User: The target is a DUF2188 domain-containing protein from Saccharopolyspora: MSVLHVVPAERIGDGWKVVGADAAERRVPCQADAVEDACLELRYEGGEVVIHDLRGRVRDKRTVRPG

The starting binder is a nanobody, numbered sequentially along its chain: QVQLVESGGGLVQAGGSLRLSCAASGRTSSDAAMGWFRQAPGKEREFVAVVATNGGDTDYAHSVKGRFTISRDNAKNTVYLQMNSLKPEDTAVYYCAVETDPSSKTWDIYWGQGTQVTVSS

The two are predicted to dock like this:
Amino acid sequence: MSVLHVVPAERIGDGWKVVGADAAERRVPCQADAVEDACLELRYEGGEVVIHDLRGRVRDKRTVRPG
Amino acid sequence: QVQLVESGGGLVQAGGSLRLSCAASGRTSSDAAMGWFRQAPGKEREFVAVVATNGGDTDYAHSVKGRFTISRDNAKNTVYLQMNSLKPEDTAVYYCAVETDPSSKTWDIYWGQGTQVTVSS
């Protein structure tokens, strides 16, 4: 099962990160777009998008069904 | 969307006090929590304090416990940070943040533009 994490960047103003299982990461300016981008990335294989709050705690999960 | 306006920053001598305010507008009825973060030049963001929507649950960074108090006036949709016994290491830009209800399909986190706090020795 593929899992992507949406976490805040380390510095305020640097946006959000979408982080994969192999430590690959990319930056997205706003959280909503980061979540949408993560869901779109999983659209074929499916998986789970784990969304973290500003303190690093898990706040939500989105299940993406394989397309 | 939520708009946040911080105020109350400034220059103060060590041992002094400041009170920060953060007024939220926009879609505020779905807010889950409001809080303060700070960022000094060249450093990562640091959690300072948070208060839940109900006003009862608060939490603080270890470095500010006993010196800082967060409070919330839901009628004004405003959060306050009372900062006492300020130290030079408290110098930073302080940012208000609000996290909307995570059960909403439009859940997001919003930042203010920041207010500078400078504590001189």

Where is the site?

Expert: It spans the target's helical Gln31, Ala32, Val35 and Glu36, strand residues including Trp16, Ile51, Asp53, Arg59 and Arg62, and loop residues including Ile12, Leu54, Arg55 and Arg57. All structures and outcomes here are predictions, untested by experiment.

User: Does glutamine in place of both Trp107 and Asp108, in CDR3, weaken the binder?

Expert: Yes, predicted binding is weaker. Neither version docks convincingly, so contacts cannot explain it. The starting design remains the reference.

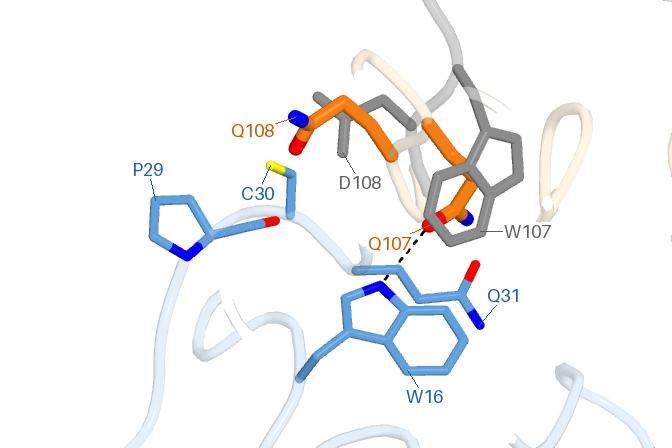
Gln107 and Gln108 near target Trp16 and Gln31, with the old binder overlaid on the new pose, old side chains gray, new ones orange and target residues blue. Each close-up shows one of several predicted models, with close polar atoms joined by dashes; a bond that most other predictions lack is treated as absent in the text.

User: Would tyrosine in place of Ala32 and Thr106, with glutamine in place of Trp107, keep, gain or lose binding?

Expert: It likely gains a great deal, and becomes the reference. A definite pose appears. Tyr106 rests against target Gln31, Ala32 and Val35 and hydrogen-bonds to Arg62. Gln107 lies against target Trp16, Gln31, Asp53 and Arg59, with backbone-mediated hydrogen bonds to Gln31 and Leu54. Tyr32, in CDR1, makes no lasting contact. Tyr106 plausibly suits the small, greasy helix residues, but no change is isolated.

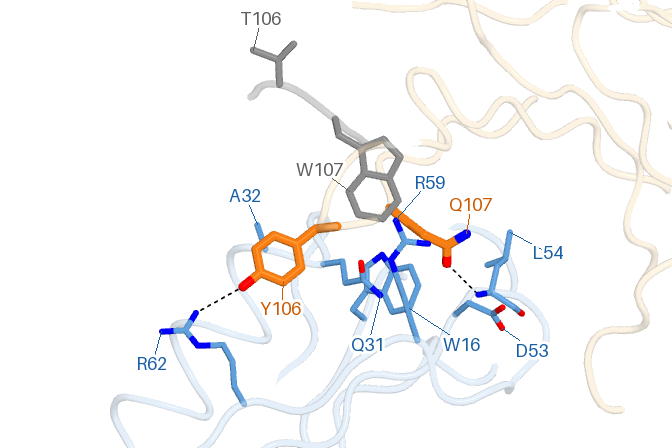
Tyr106 and Gln107 near target Trp16, Gln31 and Arg62, with the old binder overlaid.

User: Briefly: valine in place of Pro102, aspartate in place of Tyr106, and binding?

Expert: Severely impaired, the prediction says, with no reliable pose. Pro102 only grazes target Arg59, whereas aspartate trades the ring covering the helix for a short, charged group, probably a poor match.

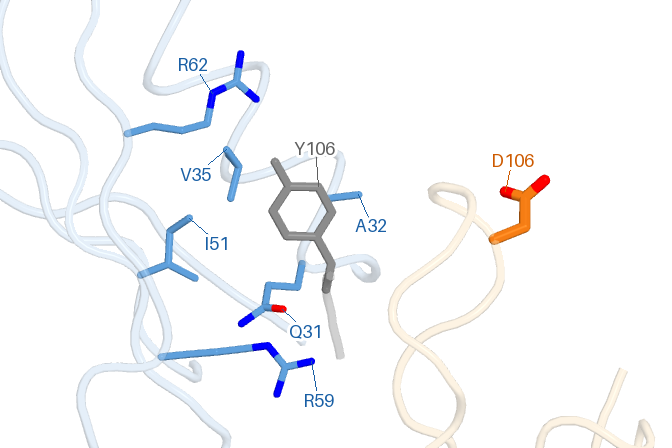
Asp106 overlaid on the earlier pose, near target Ala32, Val35 and Arg62.

User: Hypothetically, would alanine in place of Asp59, leucine in place of Tyr106 and tyrosine in place of Gln107 be worse or better?

Expert: Much worse in the model, and the pose dissolves. Alanine cannot make the salt bridge from CDR2's Asp59 to target Arg55, and leucine lacks the hydroxyl for Arg62. Any of these changes could be responsible.

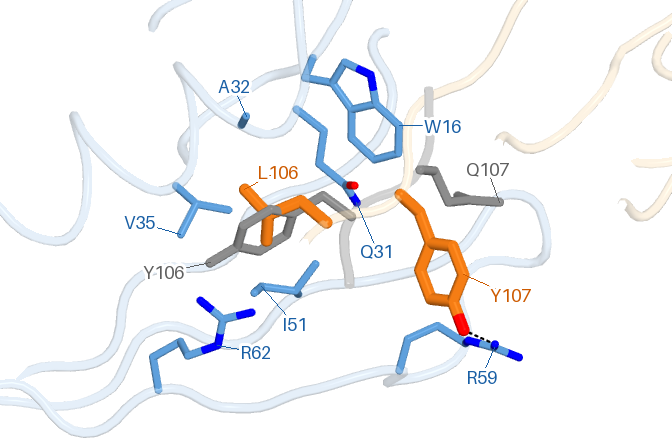
Leu106 and Tyr107 near target Trp16, Val35 and Arg62.

User: Is recognition compromised by arginine in place of Asn54, aspartate in place of Glu99, threonine in place of Tyr106 and phenylalanine in place of Gln107?

Expert: Yes, predicted recognition falls sharply, leaving no settled pose. Asn54 and Glu99 contribute little contact in the reference, so suspicion falls on 106 and 107, without separating them.

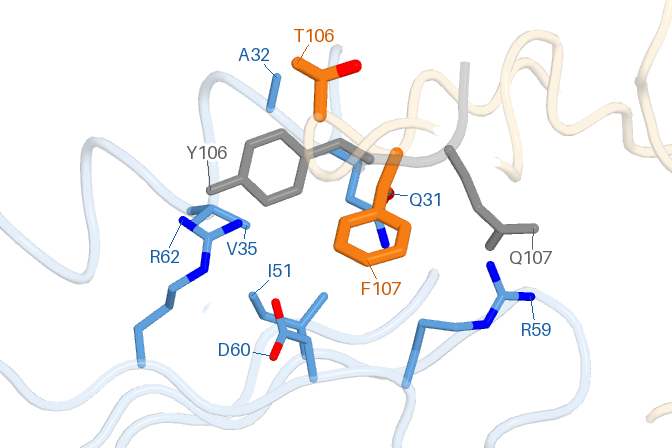
Thr106 and Phe107 near target Gln31, Ile51 and Arg62.

User: Does glycine in place of Glu99, Lys105 and Tyr106, with tryptophan in place of Gln107, weaken it?

Expert: Yes, it is predicted to be far weaker, with docking uncertain. Removing Lys105's positive charge beside target Arg62 might help, but the tyrosine ring goes too, and glycines probably loosen the loop.

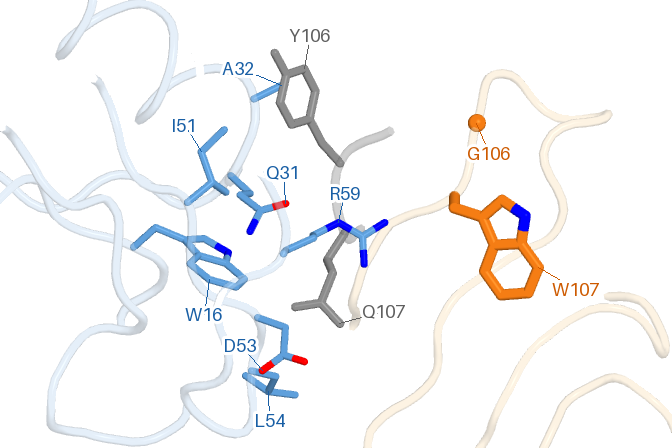
Gly106 and Trp107 overlaid on the earlier pose, near target Trp16, Gln31 and Ala32.

User: What is expected from arginine in place of Asp59, phenylalanine in place of Pro102 and Tyr106, and threonine in place of Ser104?

Expert: A large loss of predicted binding, and no dependable pose. The new arginine could repel target Arg55, Phe106 cannot hydrogen-bond to Arg62, and threonine may disturb Ser104's backbone bond to target Arg59.

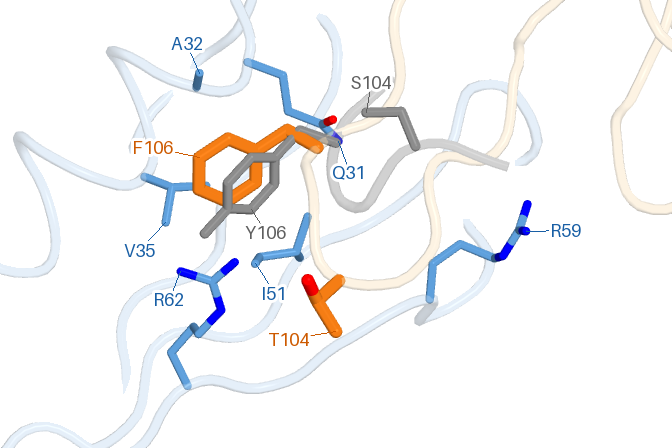
Thr104 and Phe106 near target Val35, Arg59 and Arg62.

User: Briefly: phenylalanine in place of Asp59, aspartate in place of Pro102?

Expert: They greatly impair modelled binding. The pose disappears even with Tyr106 and Gln107 intact, so the bridge to target Arg55, the proline's stiffness, or both may matter.

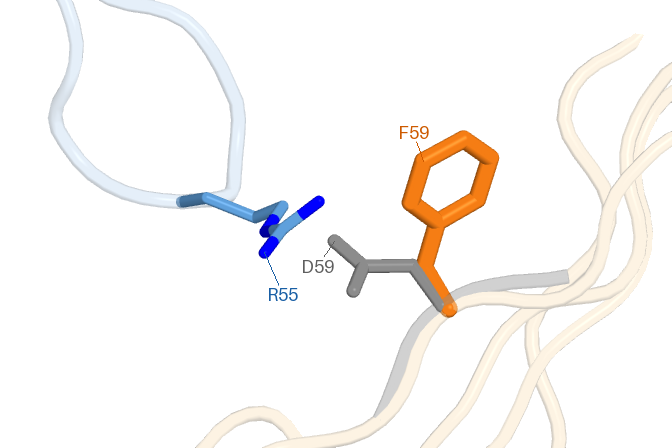
Phe59 overlaid on the earlier pose, beside target Arg55.

User: Would glycine in place of Ser104 and phenylalanine in place of Tyr106 be worse or better?

Expert: Far worse, by prediction, with no clear pose. Phenylalanine keeps the ring but drops the hydroxyl, while glycine may slacken the backbone that bonds to target Arg59. Either could explain it.

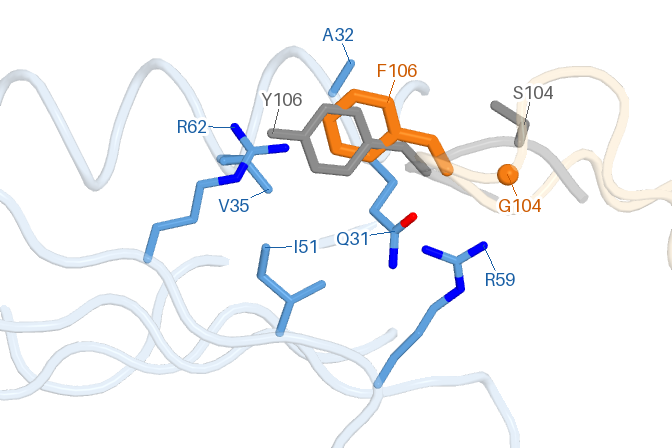
Gly104 and Phe106 near target Val35, Arg59 and Arg62.

User: Does arginine in place of Thr100 compromise recognition?

Expert: No, predicted recognition improves, making this the reference. Neither CDR3 side chain touches the target consistently, so the contacts leave the gain unexplained.

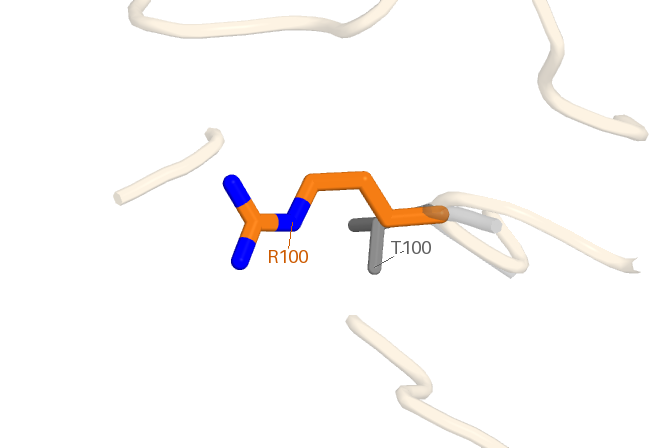
Arg100 replacing threonine, with no target residue close enough to draw.

User: Does tyrosine in place of Ala52, serine in place of Asn54, and glutamate in place of Asp59 and Asp108 weaken it?

Expert: No, predicted binding is stronger, and all these changes carry forward. Glu59 preserves the salt bridge to target Arg55, perhaps with easier reach. The other positions make no stable contact before or after, so credit is uncertain.

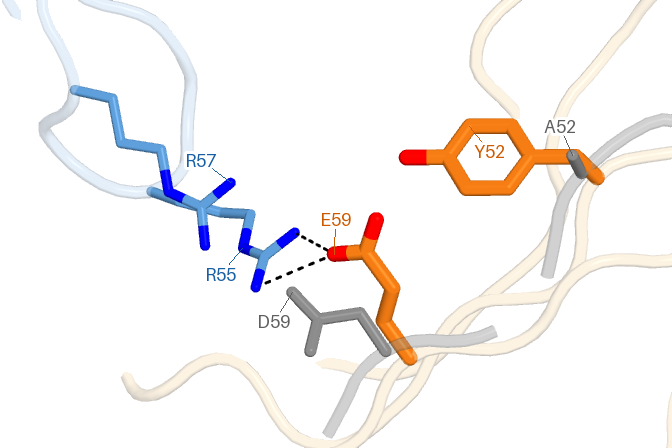
Tyr52 and Glu59 with target Arg55 and Arg57.

User: Would arginine in place of Lys105, phenylalanine in place of Tyr106 and leucine in place of Ile109 keep, gain or lose binding?

Expert: It likely loses heavily, and no trustworthy pose remains. Arg105 keeps a positive charge where lysine sits near target Arg62, Phe106 gives up the hydrogen bond to that arginine, and leucine reshapes the side chain touching target Leu54.

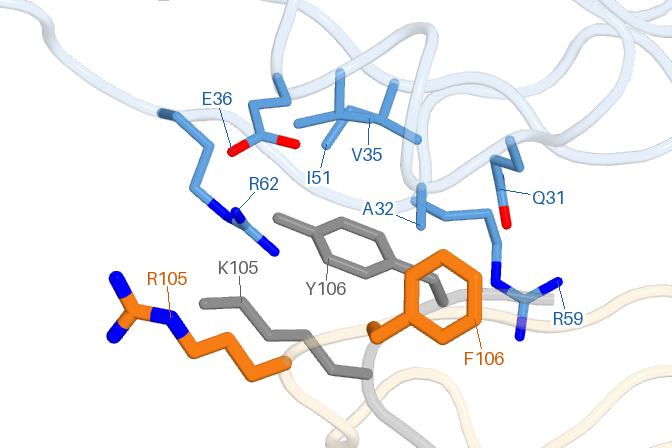
Arg105 and Phe106 near target Val35, Ile51 and Arg62.

User: Briefly: tyrosine in place of Met34, isoleucine in place of Pro102?

Expert: They improve predicted binding and enter the reference. Tyr34, in CDR1, just brushes target Leu54, and Ile102 loses proline's faint contact with target Arg59. The pose shifts, however: Tyr32 now meets target Asp53 and Arg59, hydrogen-bonding to the former, while framework Phe37 leaves target Arg55 and Gln39 leaves Glu10 and Ile12. The benefit may be indirect.

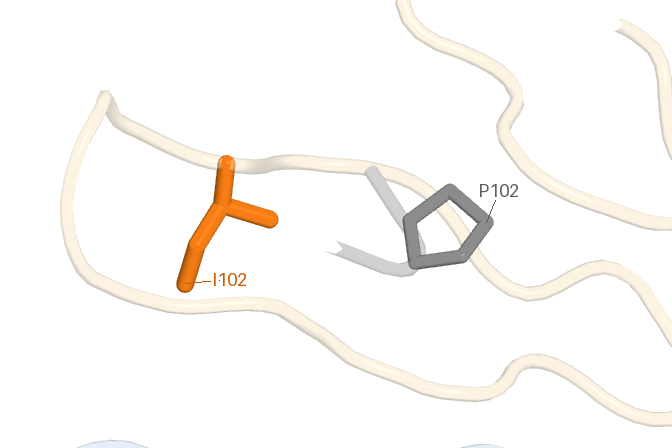
Ile102 with the old binder overlaid on the new pose, and no target residue close enough to draw.

User: Would phenylalanine in place of Tyr32 and Tyr106, with aspartate in place of Glu59, be worse or better?

Expert: Worse in the prediction, though the pose survives. Both rings keep much of their packing, but position 32 loses its hydrogen bond to target Asp53, and 106 loses one to Glu36, its partner in this pose. Asp59 still bridges target Arg55 and Arg57 but no longer packs against Arg55. These lost contacts plausibly add up.

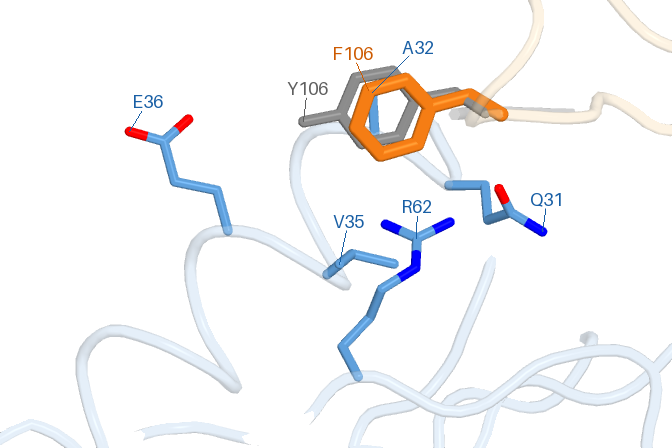
Phe106 near target Ala32, Val35 and Glu36.

User: Does leucine in place of Lys105, with phenylalanine in place of Gln107, compromise recognition?

Expert: No, computed recognition improves, giving a new reference. Leu105 keeps the backbone hydrogen bond to target Arg62 without a positive charge. Gln107 touches target Gln31 and Arg59, whereas Phe107 nestles among Trp16, Gln31, Ile51, Asp53 and Arg59, bonding to Gln31 through its backbone. That fuller packing may outweigh Tyr32 and Tyr52 losing hydrogen bonds to target Asp53, and Glu99 approaching that like charge. Phe107's earlier poor showing may therefore reflect its accompanying changes.

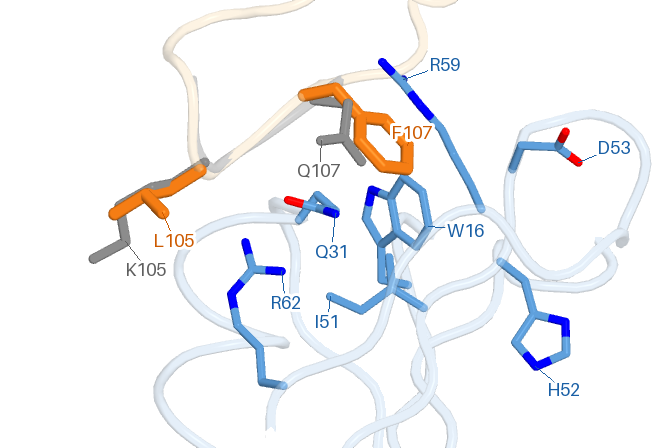
Leu105 and Phe107 near target Trp16, Ile51 and Arg62.

User: Does aspartate in place of Tyr32, lysine in place of Val98 and glutamate in place of Leu105 weaken it?

Expert: Yes, predicted binding is far weaker, with no credible pose. Asp32 removes the ring lying on target Arg59, and Lys98 puts charge near the greasy target Leu54. Glu105 might suit target Arg62, but its own effect is unknown.

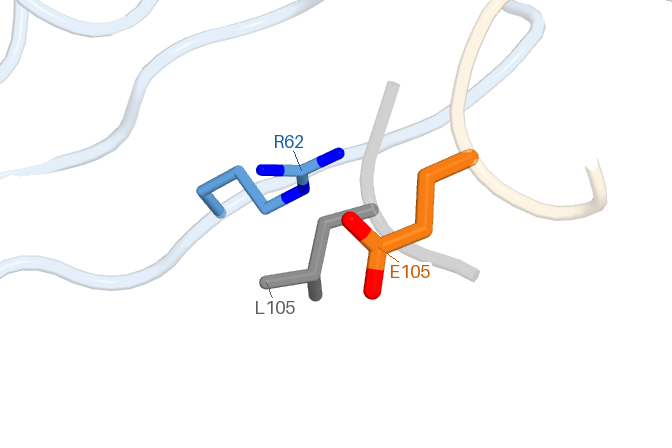
Glu105 beside target Arg62.

User: Which design is best overall, and what does this target want?

Expert: The reference that adds Leu105 and Phe107, predicted to bind far better than the start: QVQLVESGGGLVQAGGSLRLSCAASGRTSSDYAYGWFRQAPGKEREFVAVVYTSGGDTEYAHSVKGRFTISRDNAKNTVYLQMNSLKPEDTAVYYCAVERDISSLYFEIYWGQGTQVTVSS

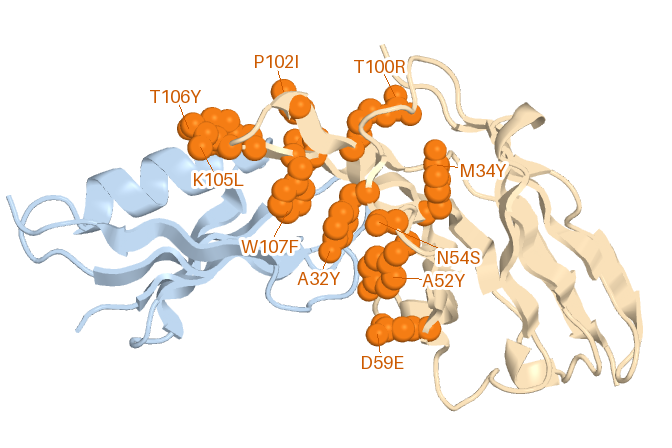
The final complex, target pale blue and binder pale orange, with side chains differing from the start as orange spheres.

The predictions favor aromatic side chains in CDR3: Tyr106 covering target Ala32 and Val35 and hydrogen-bonding to Glu36, and Phe107 beside target Trp16 and Ile51. They favor acids facing the target's arginines, with Glu59 bridging Arg55 and Arg57, and Glu99 and Asp101 bridging Arg59, against which Tyr32 also rests. Uncharged leucine suits 105, whose backbone meets target Arg62, and Glu108 hydrogen-bonds to target Trp16 and Gln31. Hydrophobic contacts complete the interface: Ile109 on target Pro8, Trp16 and Leu54, and framework Phe37 on Leu54, Phe47 on Arg55, and Tyr95 and Trp111 on Ile12.

They argue against replacing Tyr106, removing the acid at 59 or stripping Tyr32 of its hydroxyl or ring, although each of those changes comes with others, so its individual cost is inferred.